# Substitutions in a minibinder against ssDNA binding protein

The target is ssDNA binding protein, or possibly one domain of it.

Target sequence: MFKNIQTIDNRIGARITELNPVYDSRKSFYGKAMVLEDGNTIALRSYDTIVAEIKDGKAEVYGTYSMTTMRHIKDFLYQNGFEVGTKKFIEKTYIKG

Starting binder sequence: QSASERAREALSLIIAYLESKGEEGSPLYRLLVRLLEKAPDSVFSFSGARGMARRIEEAERDPEADRRFRKAAERWAERLARRARRAQ

Folding the sequences together gives this model.
């Protein structure tokens, strides 16, 4: 789980790339959404917070966030093959209880 | 079914969609075919590619859905290609 940020920041082979919108109507997220890739895991950083991950074909969203961060999360999920929908749908589907 | 198997299946569905549109000559088609033929399983292990059939059905019915679908497929293929180069 990327809630231990040391795993991401200190990690061997981690790559950081910008997430650009495909699902959202905006033309850019202005560098505020970044994808961190490490081995079998990719994670989304929205602003300064790791908010979601995909590991072993499963996605997890770490909590409830602002609408701007939700836009980043939707594109992160969509671009990696996961179903997206409303904020409520995302929260029900991807936040672990 | 493993994450790698799901990802390869999703790739195959995208390839079939492009074939149905006569796009066998497109850069996206060629990249996807190359990935399916050549990339090791480790390239596909993180993908969650569920619901690809539904996305294709939406793309067939709605030009805006098709545009989003194609952009997402391109981005996914580029990520897989980068991973494949590292695995070399």

All structures and outcomes described here are computed predictions, and none is a laboratory measurement.

1. R68K/F69M has a clear predicted effect on complex formation: a gain. The starting binder has no reliable placement on the target, but this variant docks through helix 5. Binder K68 lies against target Y23 and Y78 and hydrogen-bonds to the Y23 backbone, while the backbone of binder M69 bonds to Y78. Neither substitution can be credited alone. The variant becomes the reference, the design against which new variants are compared.

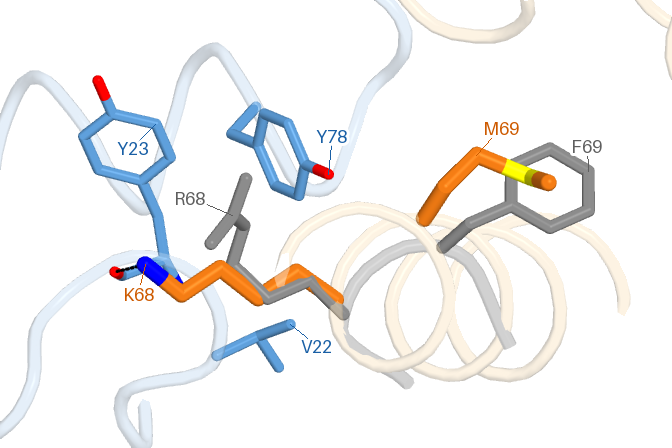
R68K/F69M beside target V22, Y23 and Y78, with old side chains in gray, new ones in orange and target residues in blue. These views use one predicted model apiece and draw its polar contacts as dashes; the text follows the consensus of the predictions, so the two can differ.

2. According to the prediction, the K68A variant binds far worse than the reference. It no longer docks reliably. Alanine is probably too short to replace lysine's contact with target Y23 and Y78, and its side chain cannot hydrogen-bond to the Y23 backbone. K68 is kept.

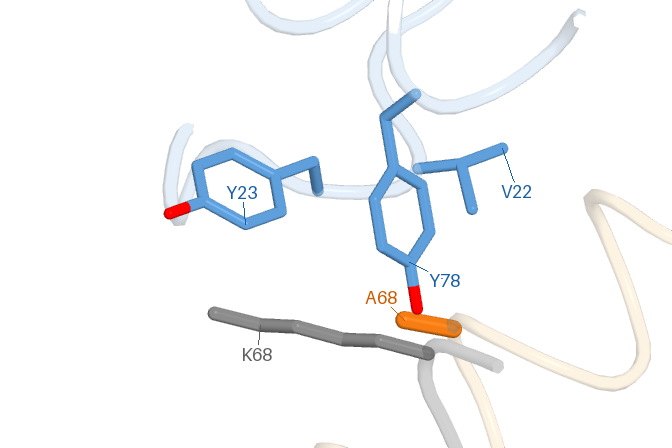
K68A with target V22, Y23 and Y78.

3. With R50S, the binder is expected to grip the target about as well as before. The loop arginine has no stable target contact. Serine brings a backbone hydrogen bond to target G81, and binder G48 forms another to target N80, but these give no net benefit. The reference is unchanged.

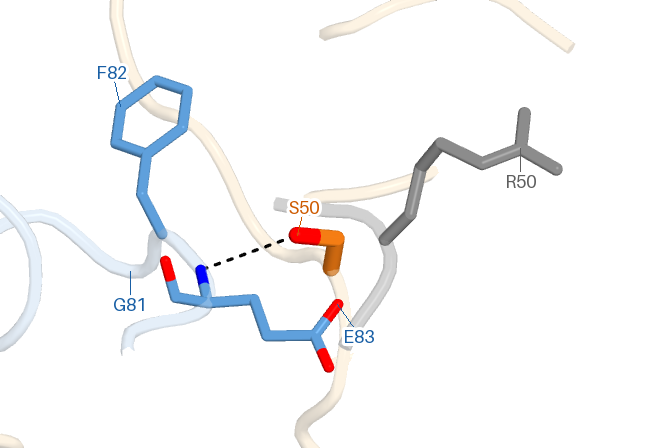
R50S with target G81, F82 and E83.

4. Introduced into the reference, R54K/R75D/R79K/R82L severely impairs predicted binding. The docked arrangement is lost. In the reference, binder R54 forms a salt bridge with target E83, binder R79 and R82 do so with target E37, and binder R75 hydrogen-bonds to target Q79 and the N20 backbone. Disturbing so much polar pairing plausibly explains the loss, though no single substitution can be blamed. None is kept.

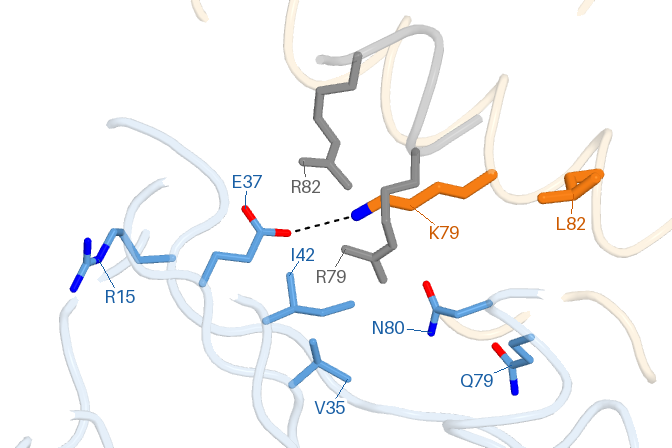
R79K/R82L with target R15, V35, E37, I42, Q79 and N80.

5. For K68V, the computed effect on complex formation is a loss. Again the binder has no dependable placement. Valine is hydrophobic but short and branched, so, as with alanine, the likely deficit is reach toward target Y23 and Y78 together with a hydrogen-bonding tip. K68 stays.

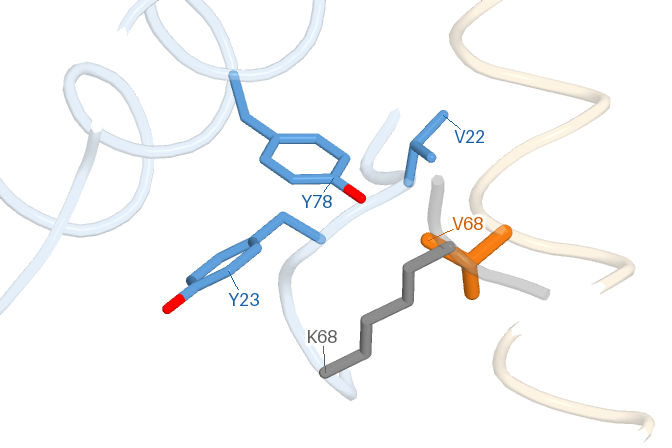
K68V with target V22, Y23 and Y78.

6. The model has the R79Y variant binding far worse than the reference. Its position on the target becomes uncertain. Binder R79 pairs with target E37 and hydrogen-bonds to target N80, and a rigid, uncharged tyrosine probably cannot serve both partners. The substitution is dropped.

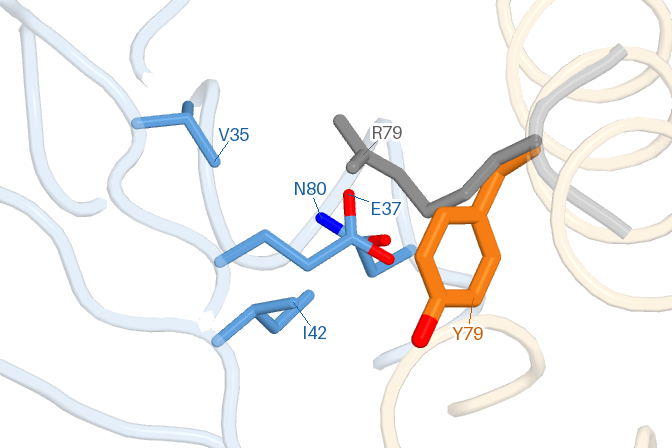
R79Y, laid onto the reference pose, with target V35, E37, I42 and N80.

7. With F46R/A49G/K68R, the predicted grip is much weaker. No reliable complex emerges. In the reference, binder F46 rests against target G39 and N40, binder A49 shares a backbone hydrogen bond with target G81, and binder K68 engages target Y23 and Y78. Because these sites change together, the cause is unresolved, and the reference stands.

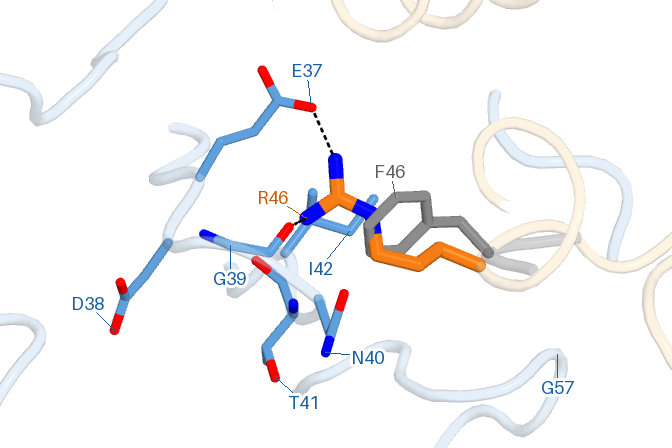
F46R with target E37, D38, G39, N40, T41, I42 and G57.

8. Placed in the reference, S47K/A49S/R55K sharply reduces modelled binding. Docking is again uncertain. Binder S47 only grazes the target, A49 bonds to the target G81 backbone, and R55 lies along target Y78 while bonding to the backbones of Y78 and F82. Lysine may crowd the loop at 47 or fail to reproduce arginine's bonds at 55, but neither idea is tested alone. The variant is discarded.

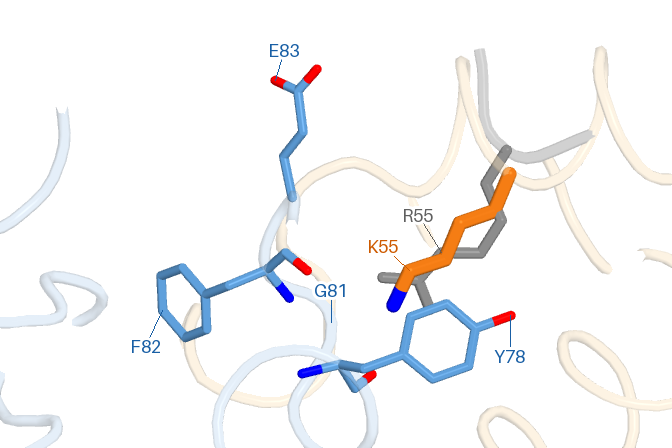
R55K, laid onto the reference pose, with target Y78, G81, F82 and E83.

9. R6F/F46L/A72F makes no appreciable difference to predicted complex formation. The binder does, however, adopt a different pose. Binder F6 trades arginine's hydrogen bond to the target G57 backbone for contact with I8, D9 and I12. Binder L46 moves to target I12 and T17, and binder F72 adds target V22 and Q79 to the existing Y78 contact. The new hydrophobic contacts seem only to offset what is given up, and the reference is retained.

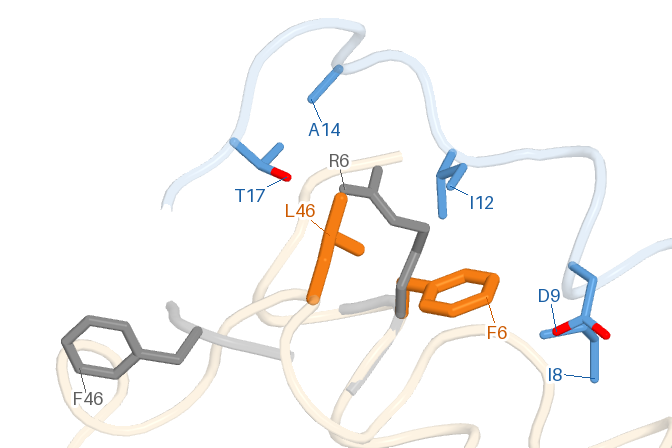
F46L/R6F, with the old binder laid onto the new pose, beside target I8, D9, I12, A14 and T17.

10. By the prediction, the R79Q variant binds far worse than the reference. It lacks a reliable placement. Glutamine can hydrogen-bond, but it is neutral and shorter than arginine. Together with the tyrosine result, this suggests that target E37 and N80 call for both reach and positive charge. R79 stays.

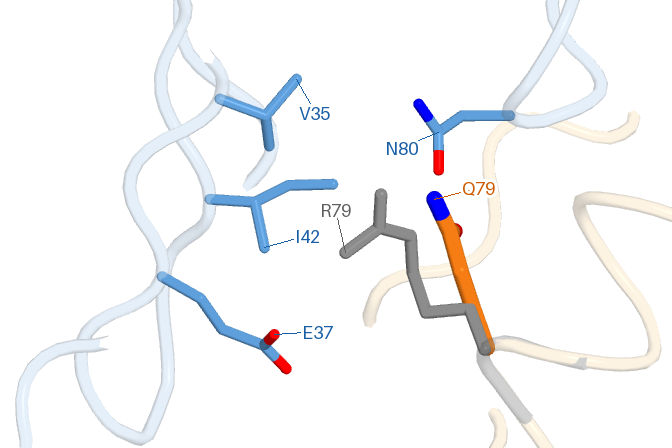
R79Q, laid onto the reference pose, with target V35, E37, I42 and N80.

11. With R75I, the binder is predicted to hold the target far better. Arginine's hydrogen bonds to target Q79 and the N20 backbone give way to isoleucine resting against Q79. Elsewhere, binder R79 gains close contact with target E37, and binder F46 leaves target N40 and gains I42. A compact nonpolar side chain may let helix 5 seat more closely, outweighing the lost bonds. This variant becomes the reference.

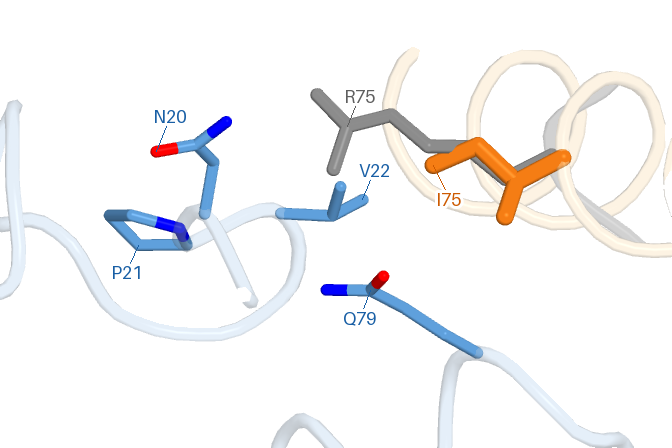
R75I with target N20, P21, V22 and Q79.

12. Added to the reference, K71W/I75L weakens computed binding. Binder position 71 still touches target V22, and position 75 still touches target Q79, so the contacts do not explain the decline. Both substitutions are dropped.

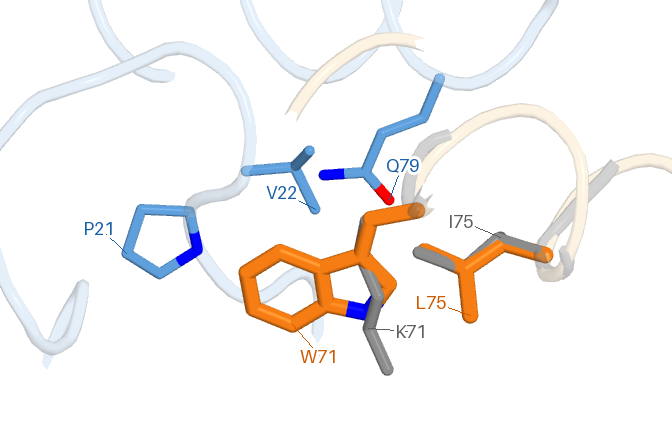
I75L/K71W with target P21, V22 and Q79.

13. For S47G, the predicted effect on complex formation is a gain. This binder loop residue brushes target G57, N80 and F82 before and after, and now G81 as well. So small a contact change explains little, although glycine may let the loop fit more easily. G47 is carried forward.

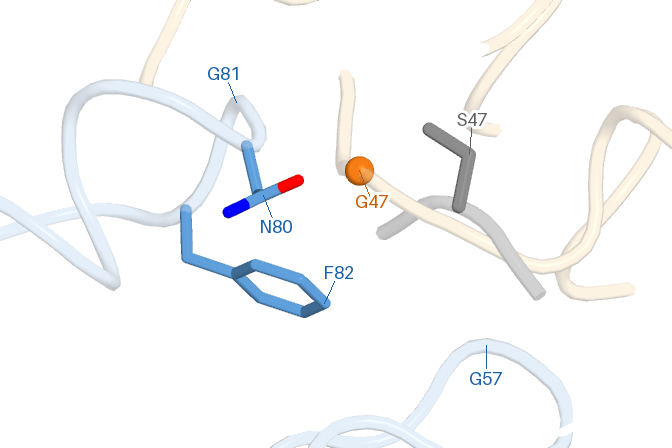
S47G with target G57, N80, G81 and F82.

14. In the model, the A10G/F46Q/R55H variant binds better than the reference. Binder Q46 exchanges phenylalanine's contact with target I42 and I54 for contact with N40 and hydrogen bonds to the G39 and G57 backbones. Binder H55 lies against target Y78 and G81, keeping the bond to the F82 backbone but not that to Y78. Position 10 has no stable target contact. Binder S45 gains a bond to target N40, while binder I75 loses touch with Q79. The added polar bonds may help, but no substitution is isolated. All three are kept.

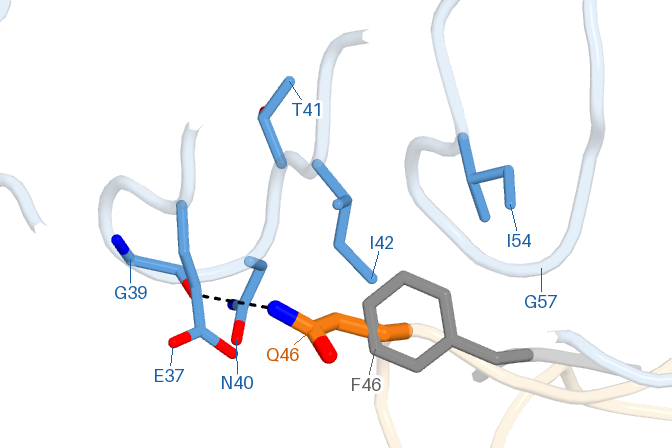
F46Q with target E37, G39, N40, T41, I42, I54 and G57.

15. With K68R/R79S, the expected grip is far weaker. Binder R68 keeps lysine's contacts with target V22, Y23 and Y78, apart from the backbone hydrogen bond. Binder S79 loses target E37 and N80, and a new salt bridge from binder R86 to E37 does not make up the deficit. Given the earlier single substitutions at 79, serine is the likelier cause. Neither change is kept.

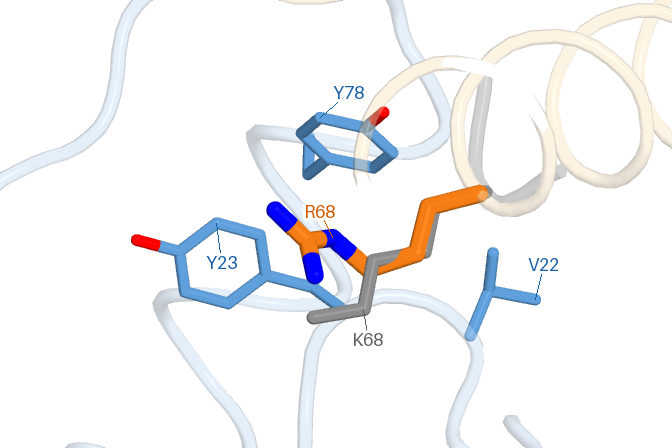
K68R with target V22, Y23 and Y78.

16. Applied to the reference, M69Q/R82H greatly impairs predicted binding. Binder H82 still touches target R15 but forms no salt bridge with E37. Binder Q69 loses the backbone hydrogen bond to target Y78, and neighboring K68 disengages from target Y23. Either substitution could be responsible, and the reference stands.

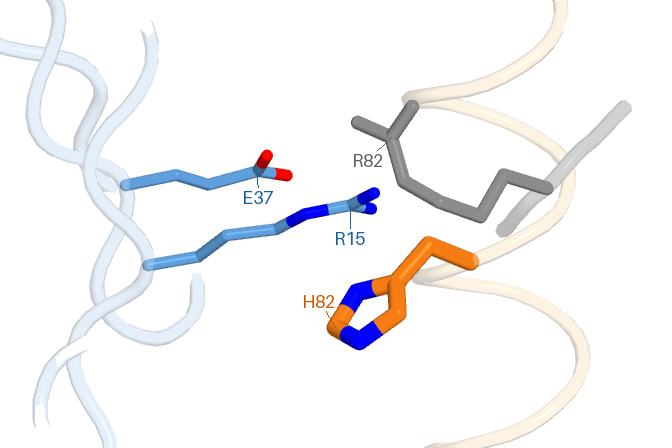
R82H with target R15 and E37.

17. M69F leaves computed complex formation about the same. The hydrogen bond to target Y78 persists, as might be expected of a bond made by the binder's backbone, and contacts around binder M52 and H55 shift without net effect. In this background, either large hydrophobic residue appears to suit position 69. M69 is retained.

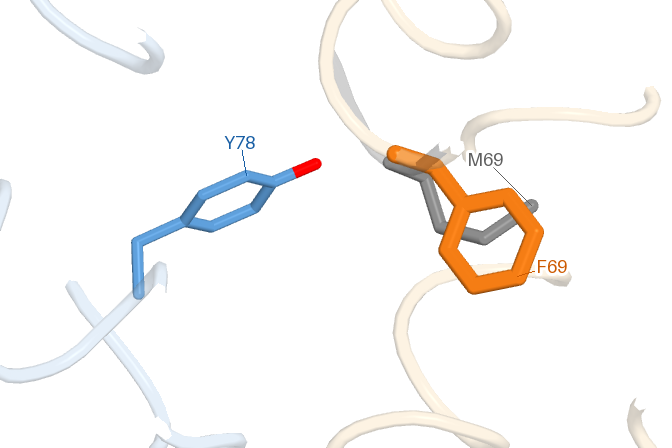
M69F with target Y78.

18. The prediction has the R50S/K68R/A84F/R86A variant binding better than the reference. Binder S50 gains a backbone hydrogen bond to target G81, and binder A49 gains one to target N80. Binder R68 keeps target V22, Y23 and Y78 but gives up the Y23 backbone bond. Neither F84 nor A86 has a stable target contact, although the former R86 grazed target G13. The loop bonds may contribute, but R50S alone was neutral earlier, so the source of the gain is unresolved. All four are kept.

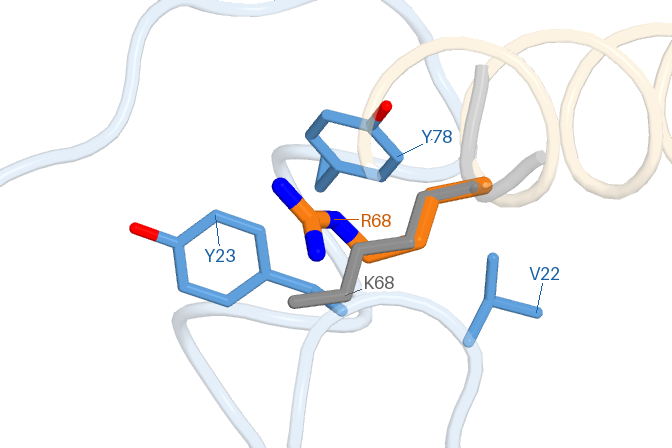
K68R with target V22, Y23 and Y78.

Variant 18 is the best design overall, with a confidently modelled interface and far better predicted binding than the start. It carries A10G/F46Q/S47G/R50S/R55H/F69M/R75I/A84F/R86A, with position 68 back at its original arginine.

Final binder sequence: QSASERAREGLSLIIAYLESKGEEGSPLYRLLVRLLEKAPDSVFSQGGASGMARHIEEAERDPEADRRMRKAAEIWAERLARRFRAAQ

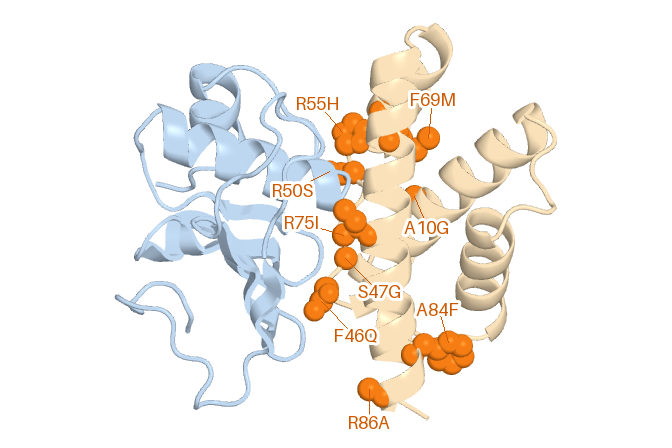
The whole final complex, with the target in pale blue, the binder in pale orange and side chains that differ from the start as orange spheres.

For this target, the predictions favor a binder whose helix 5 presents long, basic side chains at specific sites. Position 68 needs lysine or arginine to lie against target V22, Y23 and Y78, and position 79 needs arginine for target E37 and N80. Binder R82 and R54 form salt bridges with target E37 and E83, though their support comes only from combined substitutions. Position 75 favors isoleucine over arginine, and position 69 accepts methionine or phenylalanine.

The predictions also favor glycine at binder position 47, in a stretch where residues 49 to 52 bond backbone to backbone with target N80 and G81. Polar Q46, beside target G39, N40 and G57, and H55, against target Y78 and G81, fit well, although they arrived together. The changes to avoid are short side chains at 68, neutral replacements at 79, and stripping away the arginines that pair with the target's glutamates.